# A nanobody against the strand and helices of a GGDEF domain

Let's begin with a valine. It sat on a strand of our target, a GGDEF domain-containing protein from Bacillales, and the starting nanobody held it by both side chain and backbone. Every structure and outcome here was computed by structure prediction, and nobody measured binding.

Here is the target: MPFTVILVDIEFFKKVNDTYGHHNGDQLLMHVIKVCQTQLKEGMLFTRYGGEEFVLALKGRTGLEGEELANQLRRHVEARPLITTEGVISVTLSSGVAEATKATEETLYQLLNKADQALYSAKREGRNQVRVYSEIIYLTNLN

And here is the starting nanobody: DVQLVESGGGLVQPGGSLRLSCAASESIFGIPYNAWYRQGPGEQRELVAVILRSGTIYYADSVKGRFTISRDNAKNMVYLLMSNLRPEDTAVYYCNRSSDGPWGQGTQVTVSS

I'll number residues sequentially along each chain, with no antibody numbering scheme, which makes our valine the target's V88. The binder's Y33, L47 and V50 packed against it, while its Y37 hydrogen-bonded to the valine's backbone. Nearby, binder V50 and Y58 touched target I83, and binder L52 rested on target P81. Out toward the helices, binder P32 met target E78, and binder D100 paired with target K15.

In each round, a script made substitutions in the best design so far. Try guessing the outcomes as we go.

## CDR1 and CDR2 along the target's strands

Round 1 tried P32R in CDR1, where the proline had rested against target E78. The variant was predicted to bind far more weakly, and it could not be placed on the target with confidence. An arginine near a glutamate looks attractive on paper, but perhaps there was no room for so long a side chain.

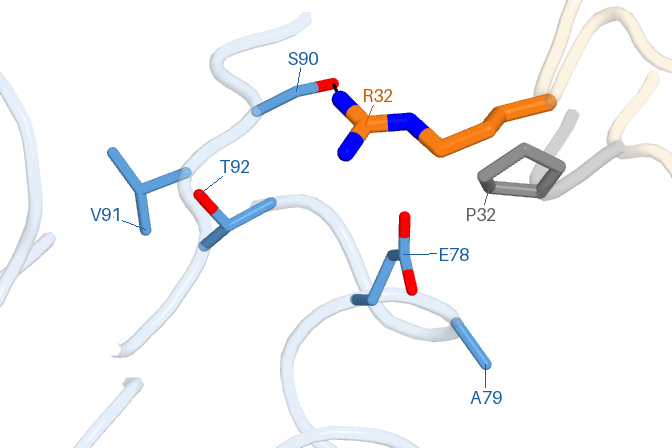
P32R near target E78, A79, S90, V91 and T92, with the old side chain in gray, the new one in orange and the target's residues in blue. In every panel, a dashed line is a polar contact in that particular model; the text counts only contacts that most of the models share.

Round 2 moved to CDR2 with Y58M, replacing a tyrosine that lay against target I83. Predicted binding was sharply reduced, and no reliable pose emerged. Methionine is hydrophobic too, so I suspect the stiff, broad face of the ring mattered.

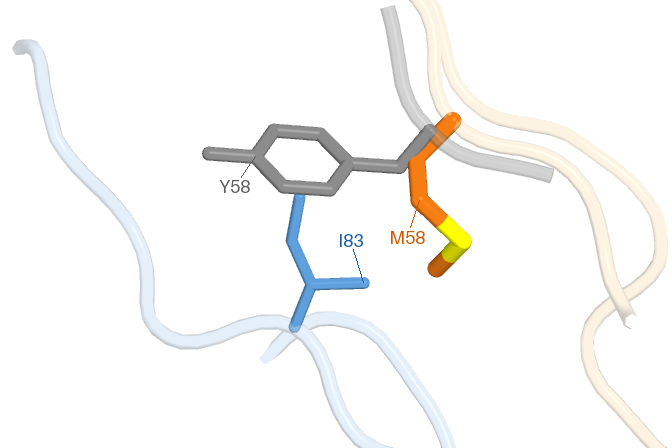
Y58M beside target I83.

Round 3 combined I31F and P32I. Binder I31 had no lasting contact with the target, while P32 touched target E78. Predicted binding was essentially unchanged, so we kept the starting design. The new I32 reached target A79 as well as E78, and F31 found no steady partner. Either the extra packing was worth little, or the substitutions offset each other.

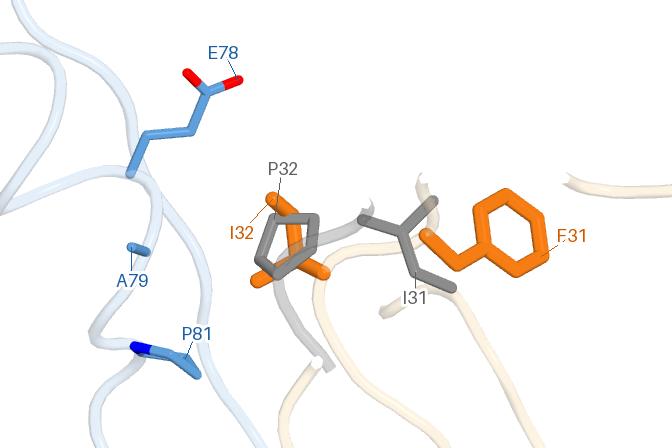
I31F and P32I, with target E78, A79 and P81.

Round 4 paired V50I with Y58V. Both old residues touched target I83, and V50 also met target V88. This design ranked far lower, with no trustworthy pose to inspect. Losing the ring at position 58 would fit round 2, but we can't separate that from the added bulk at position 50.

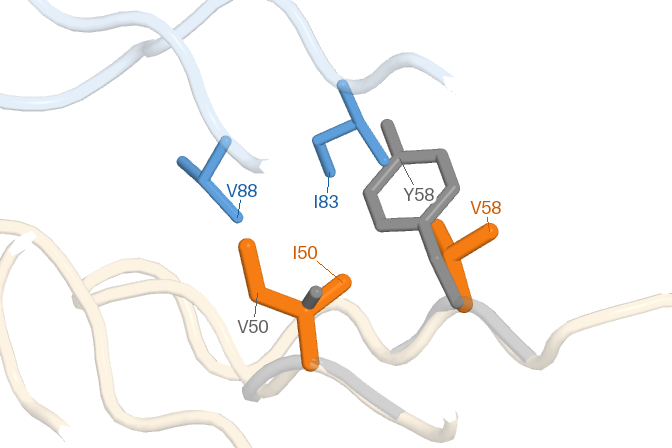
V50I and Y58V laid onto the earlier design's pose, beside target I83 and V88.

In round 5 the substitution was Y33S, at the CDR1 tyrosine that leaned on target V88. The modelled interaction got much weaker, and the binder's placement became uncertain. Serine retains a hydroxyl but lacks the ring, which was probably what covered the valine.

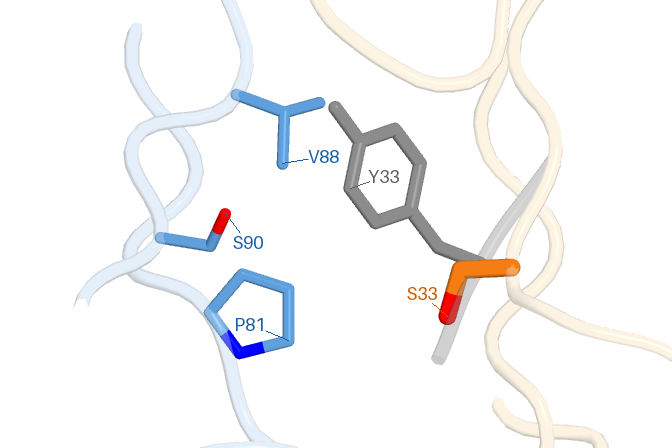
Y33S laid onto the earlier design's pose, with target P81, V88 and S90.

## The rim around target E78 and R80, and the CDR3 edge

Round 6, still working from the starting design, brought P32I together with S54D. The proline touched target E78, and the CDR2 serine had no steady contact. The pair was predicted to bind more tightly, and both were carried forward. I32 again packed against target E78 and A79, while D54 formed a salt bridge with target R80. Given round 3, that charge pair is the tempting explanation, although S54D was never tested alone.

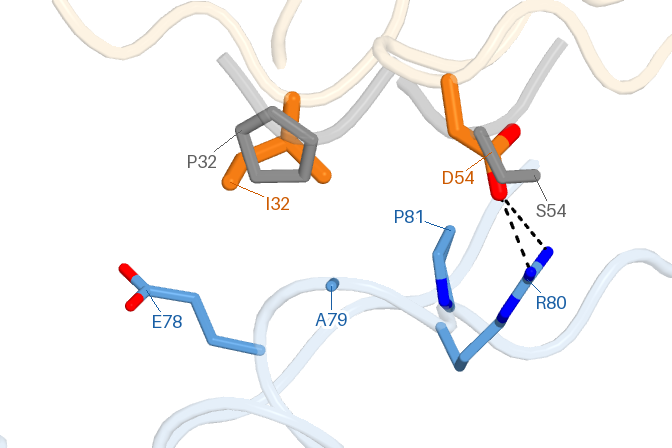
P32I and S54D, with target E78, A79, R80 and P81.

Round 7 tried S99T in CDR3, where the serine only grazed target Y20 and V88. The variant ranked about level with the best design so far, and the serine stayed. T99 made no persistent contact, so its extra methyl group apparently had nothing to rest on.

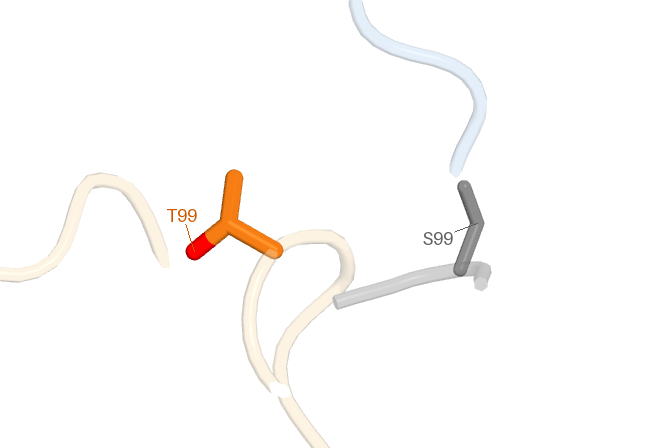
S99T, with the old binder laid onto the new pose and no target residue near enough to be drawn.

Round 8 made I32A and D54Y, changing the isoleucine that lay against target E78 and A79 and the aspartate that paired with target R80. Together they were predicted to destabilize the complex severely, leaving no dependable pose. Alanine offers less packing surface and tyrosine cannot make the salt bridge, so either or both could have been responsible.

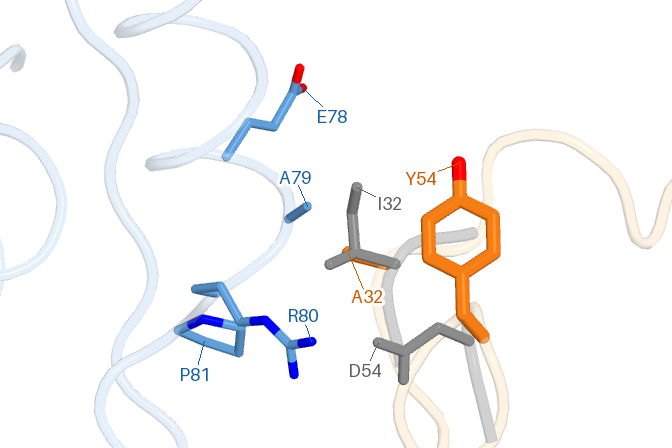
I32A and D54Y laid onto the earlier design's pose, near target E78, A79, R80 and P81.

## From target I83 and V88 out to the rim

Round 9 tested V50T, at the valine that contacted target I83 and V88. Predicted binding was greatly reduced, and the nanobody had no convincing position on the target. Threonine is nearly the same shape as valine, with a hydroxyl in place of a methyl. The likely cost was burying that polar group against hydrocarbon side chains that could offer it no hydrogen bond.

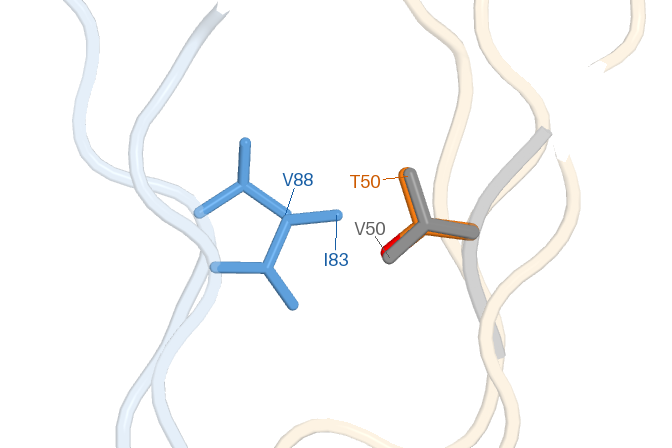
V50T with target I83 and V88.

Round 10 exchanged isomers with I32L, where the isoleucine touched target E78 and A79. The modelled interaction got weaker, so I32 remained. Leucine kept E78 but lost A79, and elsewhere binder S99 gained hydrogen bonds to target Y20 and the backbone of target V88. Those contacts don't readily explain the result, particularly as proline had also missed A79. Leucine's different branching may simply have fitted the rim less well.

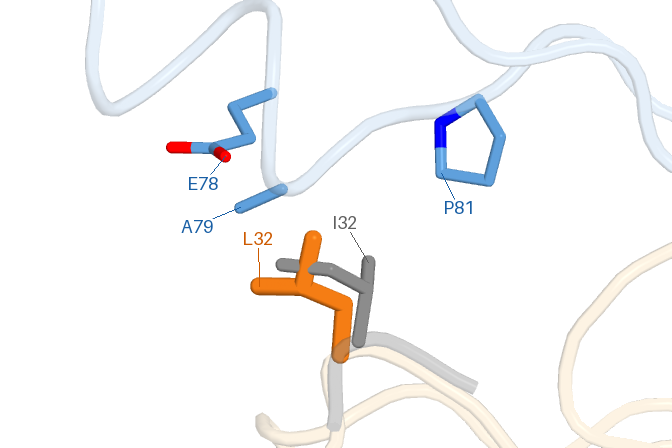
I32L near target E78, A79 and P81.

## CDR3 at the target's K15 helix, and CDR1 at the strand

Round 11 tried D100F, replacing the CDR3 aspartate that formed a salt bridge with target K15. Predicted binding was improved, and this became the best design so far. F100 lay against target K15, V16, T19 and Y20. Next door, binder S99 gained a hydrogen bond from its backbone to target Y20, along with bonds to the backbone of target V88 and S90.

Why might giving up a salt bridge help? An exposed charge pair competes with water and often contributes little. The ring could instead cover the helix's nonpolar surface, including the lysine's hydrocarbon stem, and that may have settled the neighbouring part of the loop.

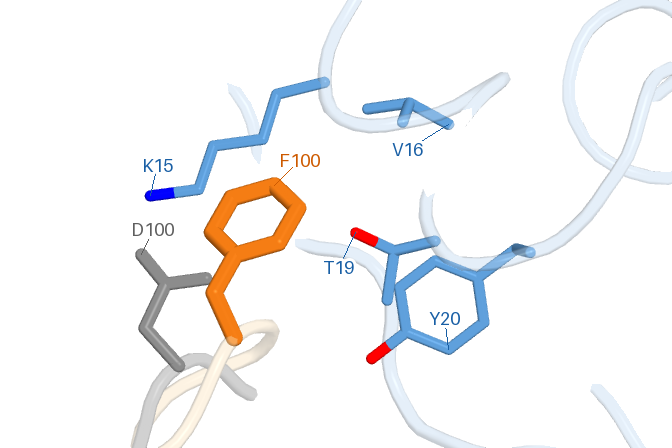
D100F with target K15, V16, T19 and Y20.

Round 12 went back to CDR1 with Y33L, at the tyrosine resting on target V88. The variant was predicted to bind far more weakly, and its pose was unresolved. Put that beside round 5: neither a small polar residue nor an aliphatic one could stand in, which suggests that the tyrosine's reach or flat ring was needed.

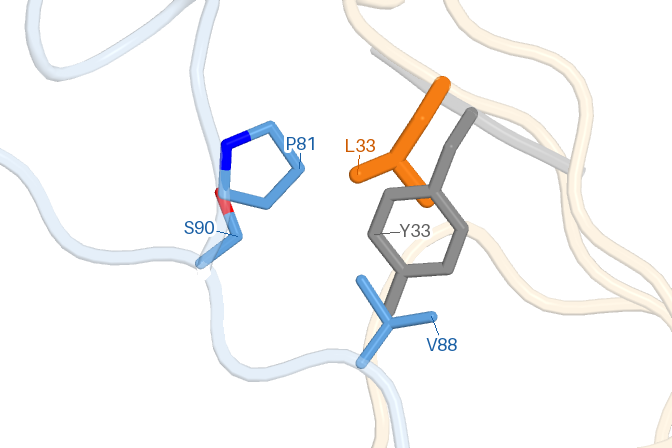
Y33L beside target P81, V88 and S90.

Round 13 tried S99T on the design carrying F100. Here the serine was hydrogen-bonded to target Y20 and to the backbone of target V88 and S90. The substitution was predicted to stabilize the complex, and it was kept. T99 retained the bonds to Y20 and S90, lost the one to V88, and packed against target Y20 and I89. Meanwhile, binder F100 traded its contact with target Y20 for one with target F12.

Remember that the same substitution made no real difference in round 7. My reading is that F100 had seated the loop so that threonine's methyl now had a surface to meet.

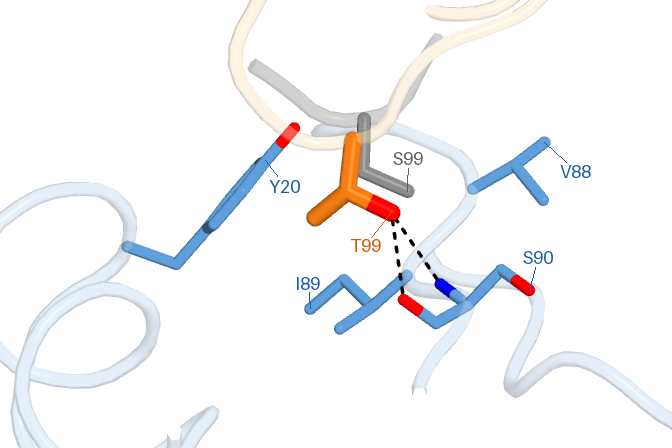
S99T with target Y20, V88, I89 and S90.

Round 14 combined Y33R and F100L. The tyrosine touched target V88 and S90, and the phenylalanine touched target F12, K15, V16 and T19. The modelled interaction became much weaker, with no credible arrangement of the complex. The earlier rounds at position 33 make Y33R a plausible cause, so we learned little about leucine at position 100 by itself.

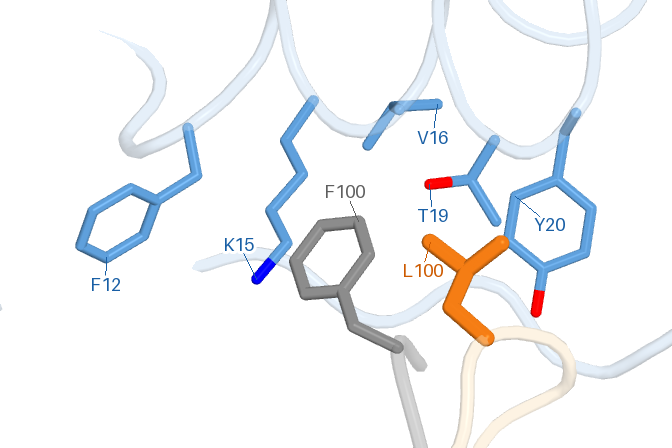
F100L laid onto the earlier design's pose, with target F12, K15, V16, T19 and Y20.

Round 15 made G30T, at a CDR1 glycine with no consistent target contact. Predicted binding was about the same, and the glycine stayed. The threonine did not engage the target either, presumably because this position lay outside the interface.

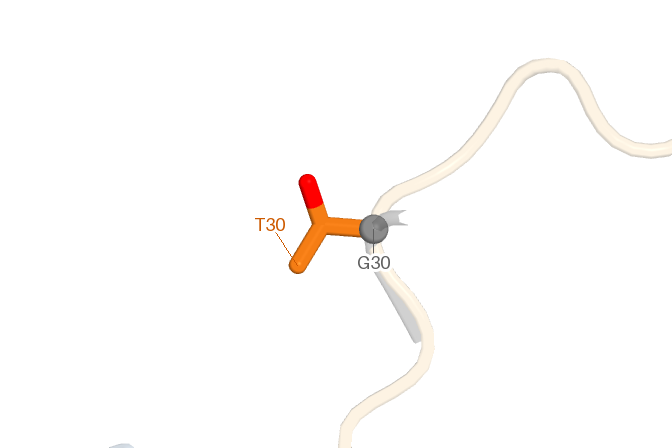
G30T, with no target residue close enough to be drawn.

## The whole interface

The best design overall came from round 13 and carried P32I, S54D, S99T and D100F. It ranked far higher than the starting nanobody, although confidence in its predicted interface was only moderate.

Here is its sequence: DVQLVESGGGLVQPGGSLRLSCAASESIFGIIYNAWYRQGPGEQRELVAVILRDGTIYYADSVKGRFTISRDNAKNMVYLLMSNLRPEDTAVYYCNRSTFGPWGQGTQVTVSS

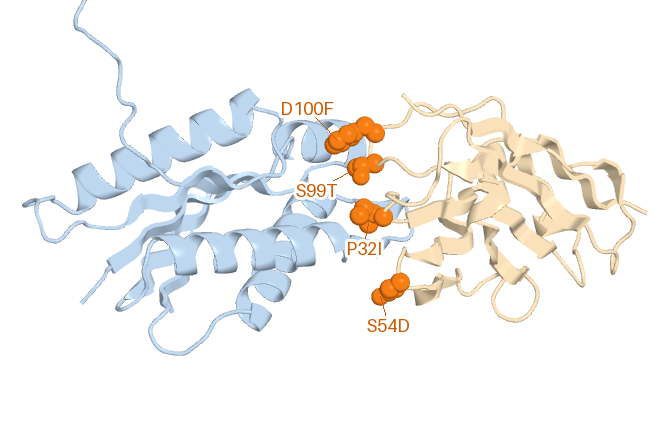
The whole final complex, with the target in pale blue, the binder in pale orange and the side chains that differ from the start as orange spheres.

So what did this target want from a binder? At the centre, the predictions favored nonpolar cover for target I83 and V88, supplied by binder tyrosines at 33 and 58 and a valine at 50. Around them, binder Y37 and L47 packed against target G87 and V88 or bonded to the nearby backbone, and binder L52 lay on target P81, though these binder positions were never varied.

At the rim, the predictions favored isoleucine over leucine at binder position 32, together with aspartate at 54. Treat the salt bridge to target R80 cautiously, since it was not among the final design's contacts. In CDR3, they favored phenylalanine over aspartate at 100, against target F12, K15, V16 and T19. With that ring present, they preferred threonine at 99, which could both pack and hydrogen-bond.

As for what to avoid, the predictions argued against removing the binder's rings at 33 and 58, putting a polar group at 50, or placing an arginine at 32 merely because a target glutamate lies nearby.